Scientist: The target is an Imm33-like domain-containing protein from Burkholderia: MVAIAFETLGKYPLHGERVVLSKGEKISWYFFCGGTAEQSRQFKPVHVAHLADVLPEVVRFLKMPPGSGFMIDSAGHEEIWVERDGGIEVMKIER

The starting binder is an antibody Fv, numbered sequentially along each chain: VH: QVQLVQSGAEVKKPGSSVKVSCKASGGTSTSRVVHWVRQAPGQGLEWIGRIGTENGKANYNQKFKGRATITADKSTSTAYMELSSLRSEDTAVYYCARGGKLFPLILAYWGQGTLVTVSS VL: QIQLTQSPSSLSASVGDRVTITCSASSSSLFLYWYQQKPGKAPKAWIYYVSNLASGVPSRFSGSGSGTDYTLTISSLQPEDFATYYCQQLSTNQYTFGGGTKVEIK

What is the site like?

Colleague: The target's strands offer hydrophobic F32, M71, W81, I88 and V90 among acidic E17, E79 and E83, while its loops carry S22, E25, D85 and G86. Every structure and binding effect here is computed, and nothing is measured.

Scientist: The first candidate is heavy-chain V33H, in CDR-H1. What does the valine touch, and how does histidine compare?

Colleague: The starting design has no reliable pose, so the valine's contacts are unknown. The candidate ranks far better and becomes the incumbent. Histidine hydrogen-bonds to target E83 and rests against E83 and I88. Its polar ring probably suits this boundary between acidic and hydrophobic surface.

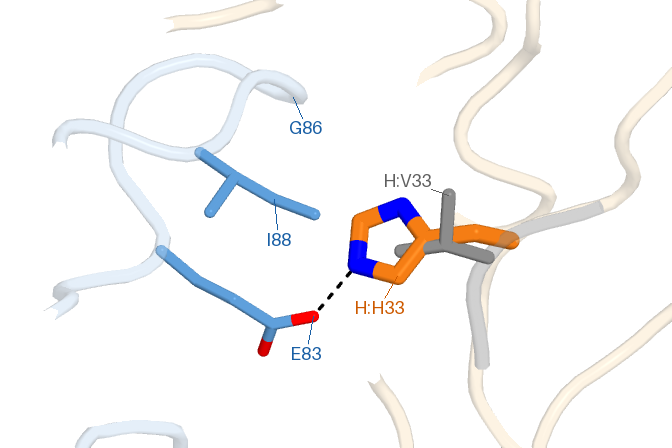
Heavy-chain V33H, with the old side chain gray, the new one orange, and target E83, G86 and I88 blue. Dashes in these pictures mark polar contacts in a single prediction; the text goes by what most predictions agree on, which may be fewer bonds.

Scientist: What about heavy-chain K101L with light-chain S91M?

Colleague: The CDR-H3 lysine forms a salt bridge with target E25 and hydrogen-bonds to S22 and the V20 backbone. The CDR-L3 serine grazes target I88 and V90. Predicted affinity decreases sharply, and the binder can no longer be placed with confidence. Leucine cannot make the lysine's polar bonds, a plausible cause, though methionine may contribute.

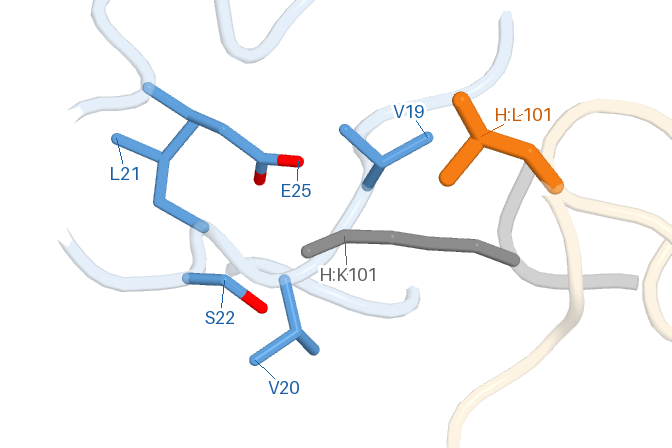
Heavy-chain K101L with target V20, S22 and E25.

Scientist: And heavy-chain N55S, in CDR-H2?

Colleague: The asparagine only brushes target G86. Serine is predicted to be helpful, so it joins the incumbent. It touches G86 just as lightly, leaving the gain unexplained by contacts.

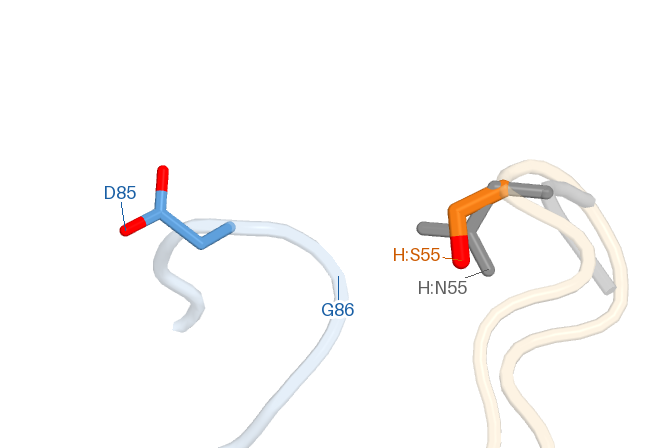
Heavy-chain N55S with target D85 and G86.

Scientist: How does light-chain N93V fare?

Colleague: This CDR-L3 asparagine hydrogen-bonds to the target's I88 backbone through both its side chain and its backbone. The candidate ranks far worse. Valine makes no lasting contact, and bonds from heavy-chain R50 to target G86 and light-chain T92 to target V90 also disappear. The amide likely helps align the loop with the target strand.

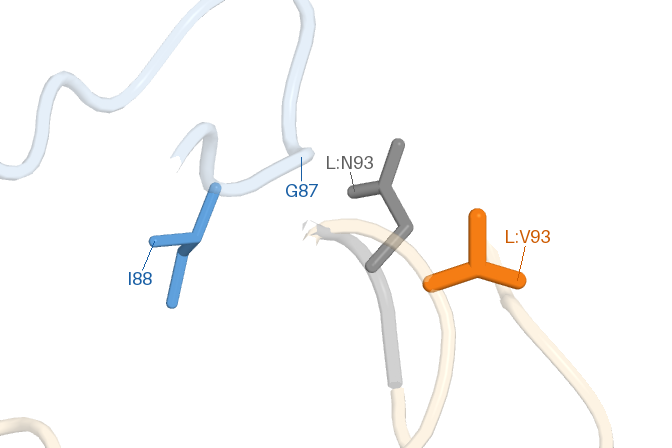
Light-chain N93V with target G87 and I88.

Scientist: Suppose heavy-chain F103I comes with light-chain F31H?

Colleague: The CDR-H3 phenylalanine lies against target E17 and F32, while the CDR-L1 phenylalanine covers target M71, E79, I80, W81 and V90. The pair is predicted to bind much more weakly. Isoleucine touches target F32 and T36, and histidine keeps only M71 and W81. Reduced packing may be responsible, but this pair alone cannot separate the edits.

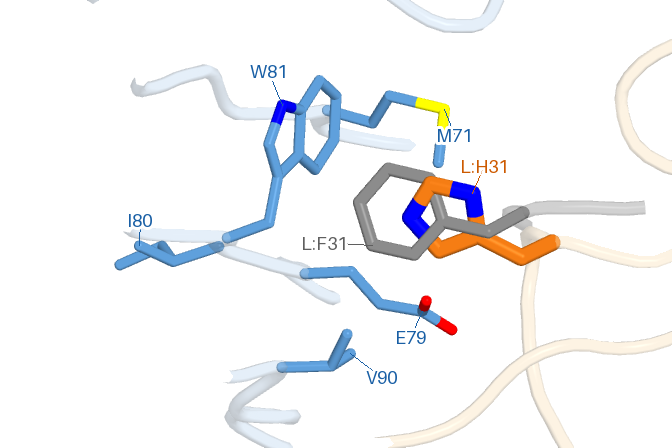
Light-chain F31H with target M71, E79, I80, W81 and V90.

Scientist: What does light-chain L90F do?

Colleague: The leucine, in CDR-L3, sits against target V90. Phenylalanine underperforms badly in silico. It meets target I88 instead, and light-chain F31 loses target I80. The larger ring may disturb how the neighbouring loops sit.

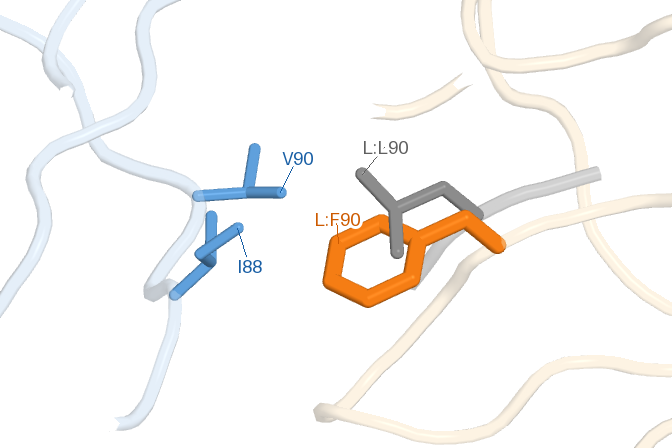
Light-chain L90F with target I88 and V90.

Scientist: How about heavy-chain R32K with light-chain S91W?

Colleague: The CDR-H1 arginine touches target V20 and forms a salt bridge with E83, while the serine skims target I88 and V90. Together the edits are predicted to be very harmful. Lysine keeps V20 but loses the salt bridge, and tryptophan finds no steady partner. Arginine's reach may matter, or light-chain position 91 may lack room for bulk, or both.

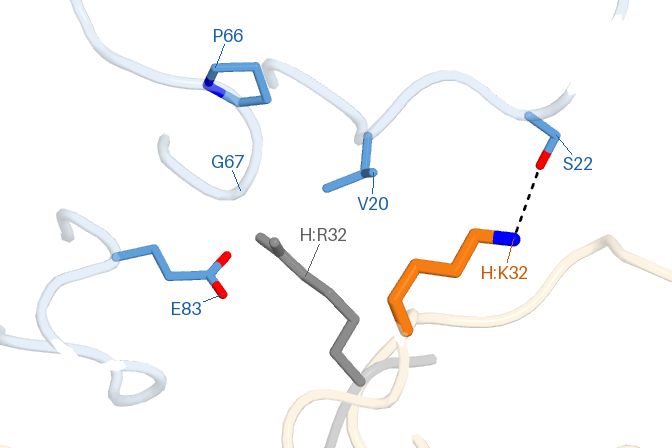
Heavy-chain R32K with target V20, P66 and E83.

Scientist: And heavy-chain F103I by itself?

Colleague: It replaces the ring lying on target E17 and F32. The candidate ranks worse, though less severely than the earlier pair, suggesting that light-chain F31H adds to that loss. Isoleucine contacts target F32 and T36, and its backbone bonds to E17. Hydrogen bonds from heavy-chain K101 to target S22 and light-chain Y49 to target E17 vanish, perhaps because the loop settles differently.

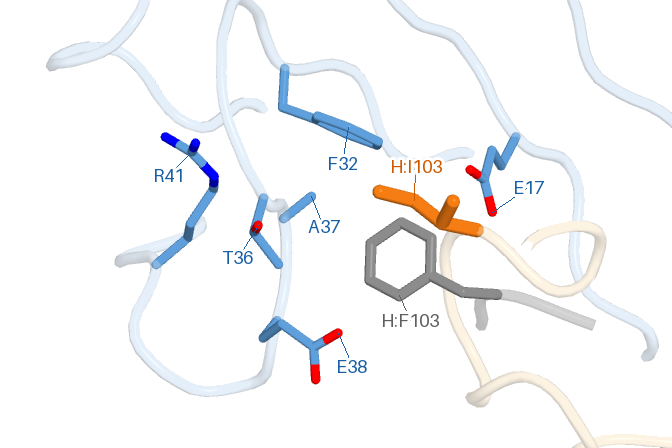
Heavy-chain F103I with target E17, F32 and T36.

Scientist: How does heavy-chain F103L compare with the incumbent?

Colleague: It removes the same ring from target E17 and F32. The edit is predicted to be harmless, ranking about level, and is not carried forward. Leucine keeps F32 and bonds to E17 through its backbone. It loses the same hydrogen bonds as isoleucine, so those losses alone cannot explain isoleucine's result. Branching close to the backbone is a likelier problem.

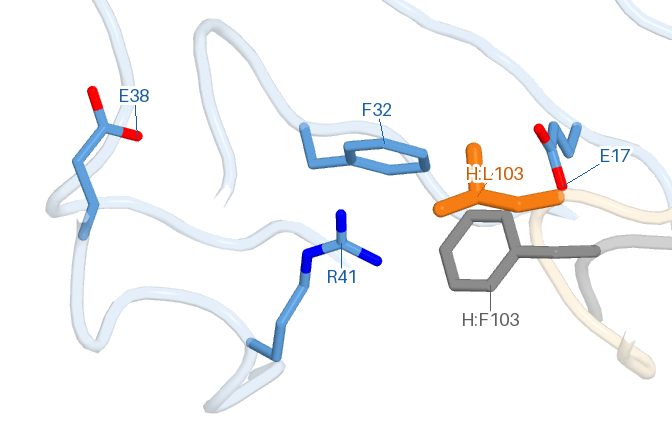
Heavy-chain F103L with target E17, F32, E38 and R41.

Scientist: What happens with heavy-chain L105Y and light-chain L53N?

Colleague: The CDR-H3 leucine nestles against target W81 and I88, and the CDR-L2 leucine lightly touches target T36 and E38. Predicted affinity decreases greatly. Tyrosine retains W81 and I88, but neighbouring heavy-chain P104 loses W81, and asparagine has no stable contact. Crowding by tyrosine is possible, although neither edit is isolated.

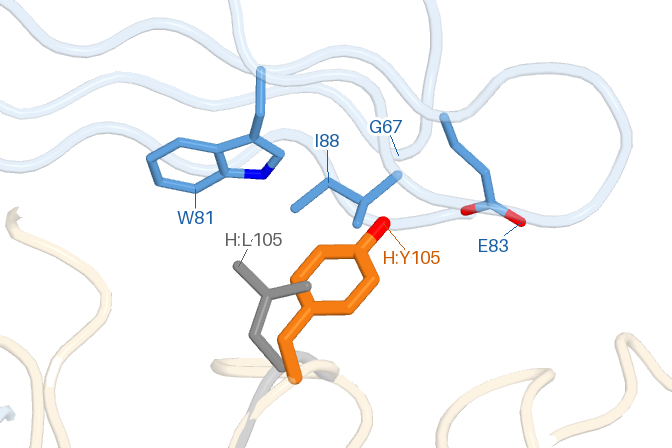
Heavy-chain L105Y with target W81, E83 and I88.

Scientist: And light-chain F31L/L53I?

Colleague: The phenylalanine spans target M71, E79, I80, W81 and V90, and the leucine brushes target T36 and E38. Predicted affinity is essentially unchanged, so the incumbent stays. The new leucine holds M71, W81 and V90, while isoleucine keeps the faint contacts. Heavy-chain K57 gains a salt bridge to target D85, possibly offsetting packing lost elsewhere at W81 and I88.

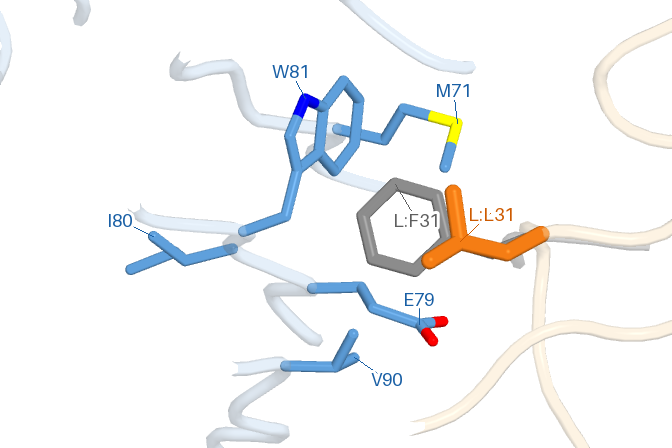
Light-chain F31L with target M71, W81 and V90.

Scientist: What about light-chain N93M?

Colleague: That again replaces the asparagine bonded to the target's I88 backbone. The candidate is predicted to bind far more weakly. Methionine, like valine, fails to engage the target. Since branched and unbranched replacements both suffer, the missing amide is the likely common cause.

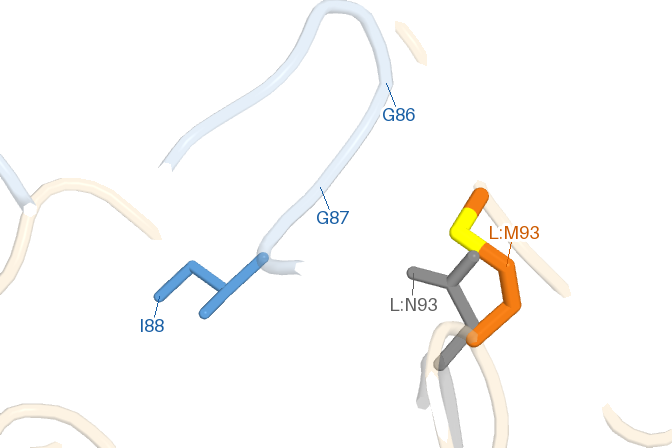
Light-chain N93M with target G86, G87 and I88.

Scientist: How do heavy-chain T53K and light-chain F31N fare together?

Colleague: The CDR-H2 threonine has no consistent contact, and the phenylalanine covers the patch around target E79 and W81. The pair outperforms the incumbent in silico and replaces it. Lysine's backbone hydrogen-bonds to target D85, while asparagine bonds to E79 and still touches W81. Heavy-chain R32 and H33 gain bonds to the backbones of target E83 and R84, respectively. Added polar bonds may outweigh the lost packing, but neither edit can take sole credit.

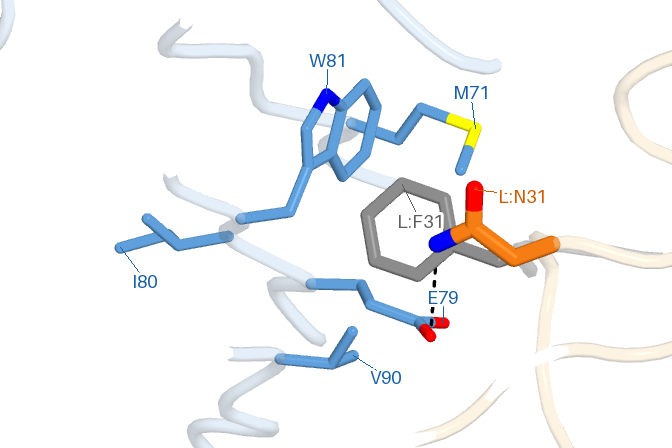
Light-chain F31N with target M71, E79 and W81.

Scientist: From there, what does heavy-chain E54D do?

Colleague: This CDR-H2 glutamate leans on target D85 and bonds to it through its backbone. The candidate ranks about the same, and the incumbent stands. Aspartate loses that contact, while heavy-chain R50 trades its bond to target D85 for contacts including a salt bridge with E83. That rearrangement may compensate.

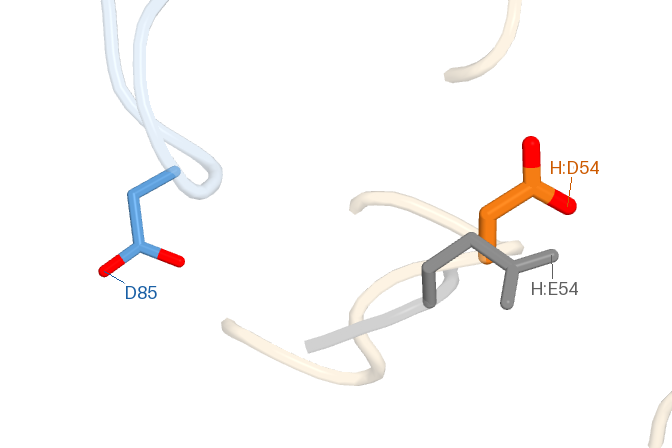
Heavy-chain E54D with target D85.

Scientist: And heavy-chain H33E/K101F?

Colleague: The histidine now contacts target E83, R84, D85, G87 and I88. The lysine touches target V19 and bonds to V20, S22 and E25. This candidate ranks far worse. The pose shifts, leaving glutamate just grazing I88, while phenylalanine meets target Y30 and bonds to E38 through its backbone. Adding an acid and removing a base probably both suit this acidic surface poorly, though their shares are unknown.

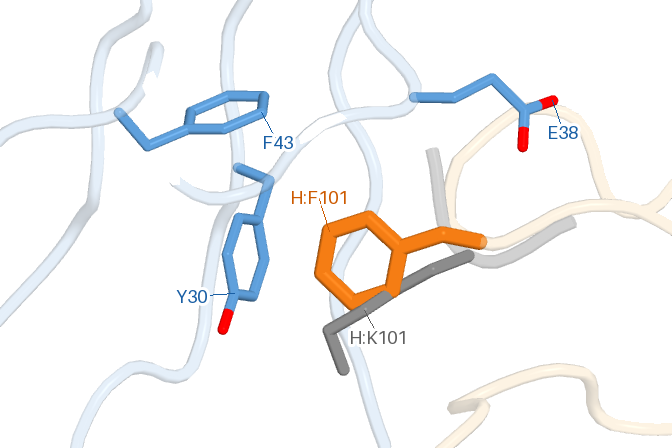
Heavy-chain K101F with target Y30, E38 and F43, the old binder laid onto the new pose.

Scientist: What about heavy-chain R32K with light-chain Y49W?

Colleague: Besides its salt bridge to target E83, the arginine now touches V20 and R84 and bonds to the P66 and E83 backbones. The CDR-L2 tyrosine contacts target H15, M71 and W81 and hydrogen-bonds to E17. The combination is predicted to be strongly harmful. Lysine disengages, and tryptophan touches H15, F32 and M71 without the E17 bond. Both candidates containing heavy-chain R32K lose heavily, which casts suspicion on it, but each carries another edit.

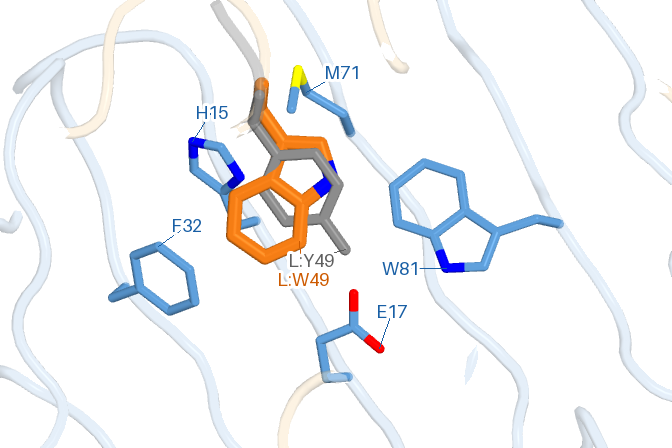
Light-chain Y49W with target H15, E17, F32, M71 and W81.

Scientist: And heavy-chain F103M with light-chain S29F?

Colleague: The phenylalanine rests on target E17 and F32, and the CDR-L1 serine hydrogen-bonds to target E79. The pair underperforms by a wide margin in silico. In an altered pose, methionine touches target H15, F32 and T36 and bonds to E17 through its backbone, while the new phenylalanine has no settled contact. Losing the serine's hydroxyl may matter, but methionine could share the blame.

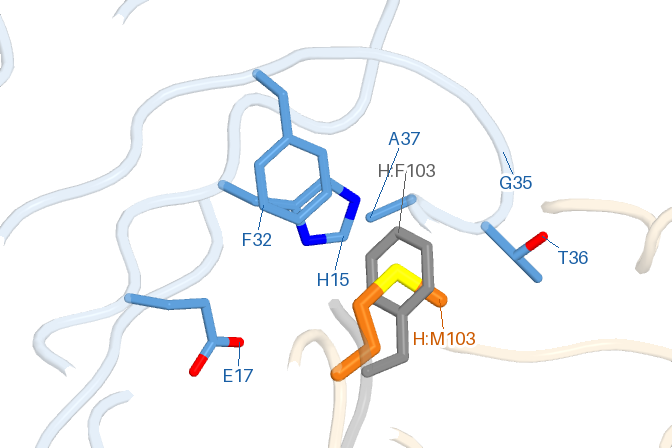
Heavy-chain F103M with target H15, E17, F32 and T36, the old binder laid onto the new pose.

Scientist: Which design ranks best overall?

Colleague: The one carrying heavy-chain V33H/T53K/N55S and light-chain F31N, which ranks far better than the start and has a confidently predicted interface: VH: QVQLVQSGAEVKKPGSSVKVSCKASGGTSTSRHVHWVRQAPGQGLEWIGRIGKESGKANYNQKFKGRATITADKSTSTAYMELSSLRSEDTAVYYCARGGKLFPLILAYWGQGTLVTVSS VL: QIQLTQSPSSLSASVGDRVTITCSASSSSLNLYWYQQKPGKAPKAWIYYVSNLASGVPSRFSGSGSGTDYTLTISSLQPEDFATYYCQQLSTNQYTFGGGTKVEIK

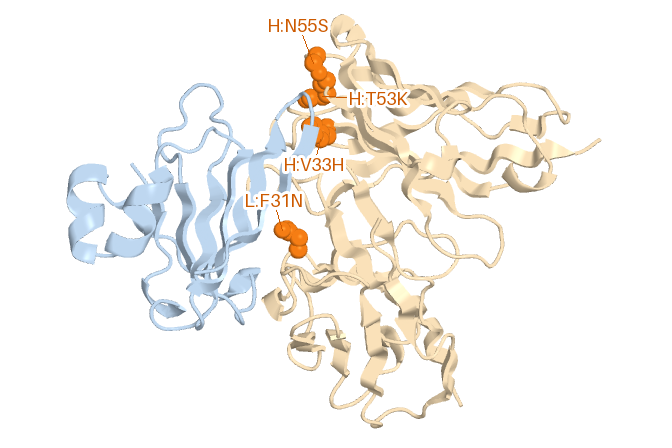
The whole final complex, with the target pale blue, the binder pale orange, and side chains that differ from the start as orange spheres.

Scientist: So what does this target want from a binder?

Colleague: The predictions favor hydrogen-bond donors and positive charges facing its acids: heavy-chain H33 and R32 at target E83, heavy-chain K101 at target E25, light-chain Y49 at target E17, and light-chain S29 and N31 at target E79. They also favor light-chain N93 against the target's I88 backbone and a small serine at heavy-chain position 55, which bonds to target D85 in the final model. Among these, single edits support heavy-chain H33 and S55 and light-chain N93, while the rest depend on paired edits and contacts.

For packing, the predictions favor phenylalanine or leucine over isoleucine at heavy-chain position 103, against target F32. They also favor leucine at light-chain position 90 and, less certainly, at heavy-chain position 105, against target W81 and I88. They disfavor hydrophobic replacements for light-chain N93 and an aromatic ring at light-chain position 90. Paired edits also caution against bulk at light-chain position 91, an acid at heavy-chain position 33, and removing the charge of heavy-chain K101.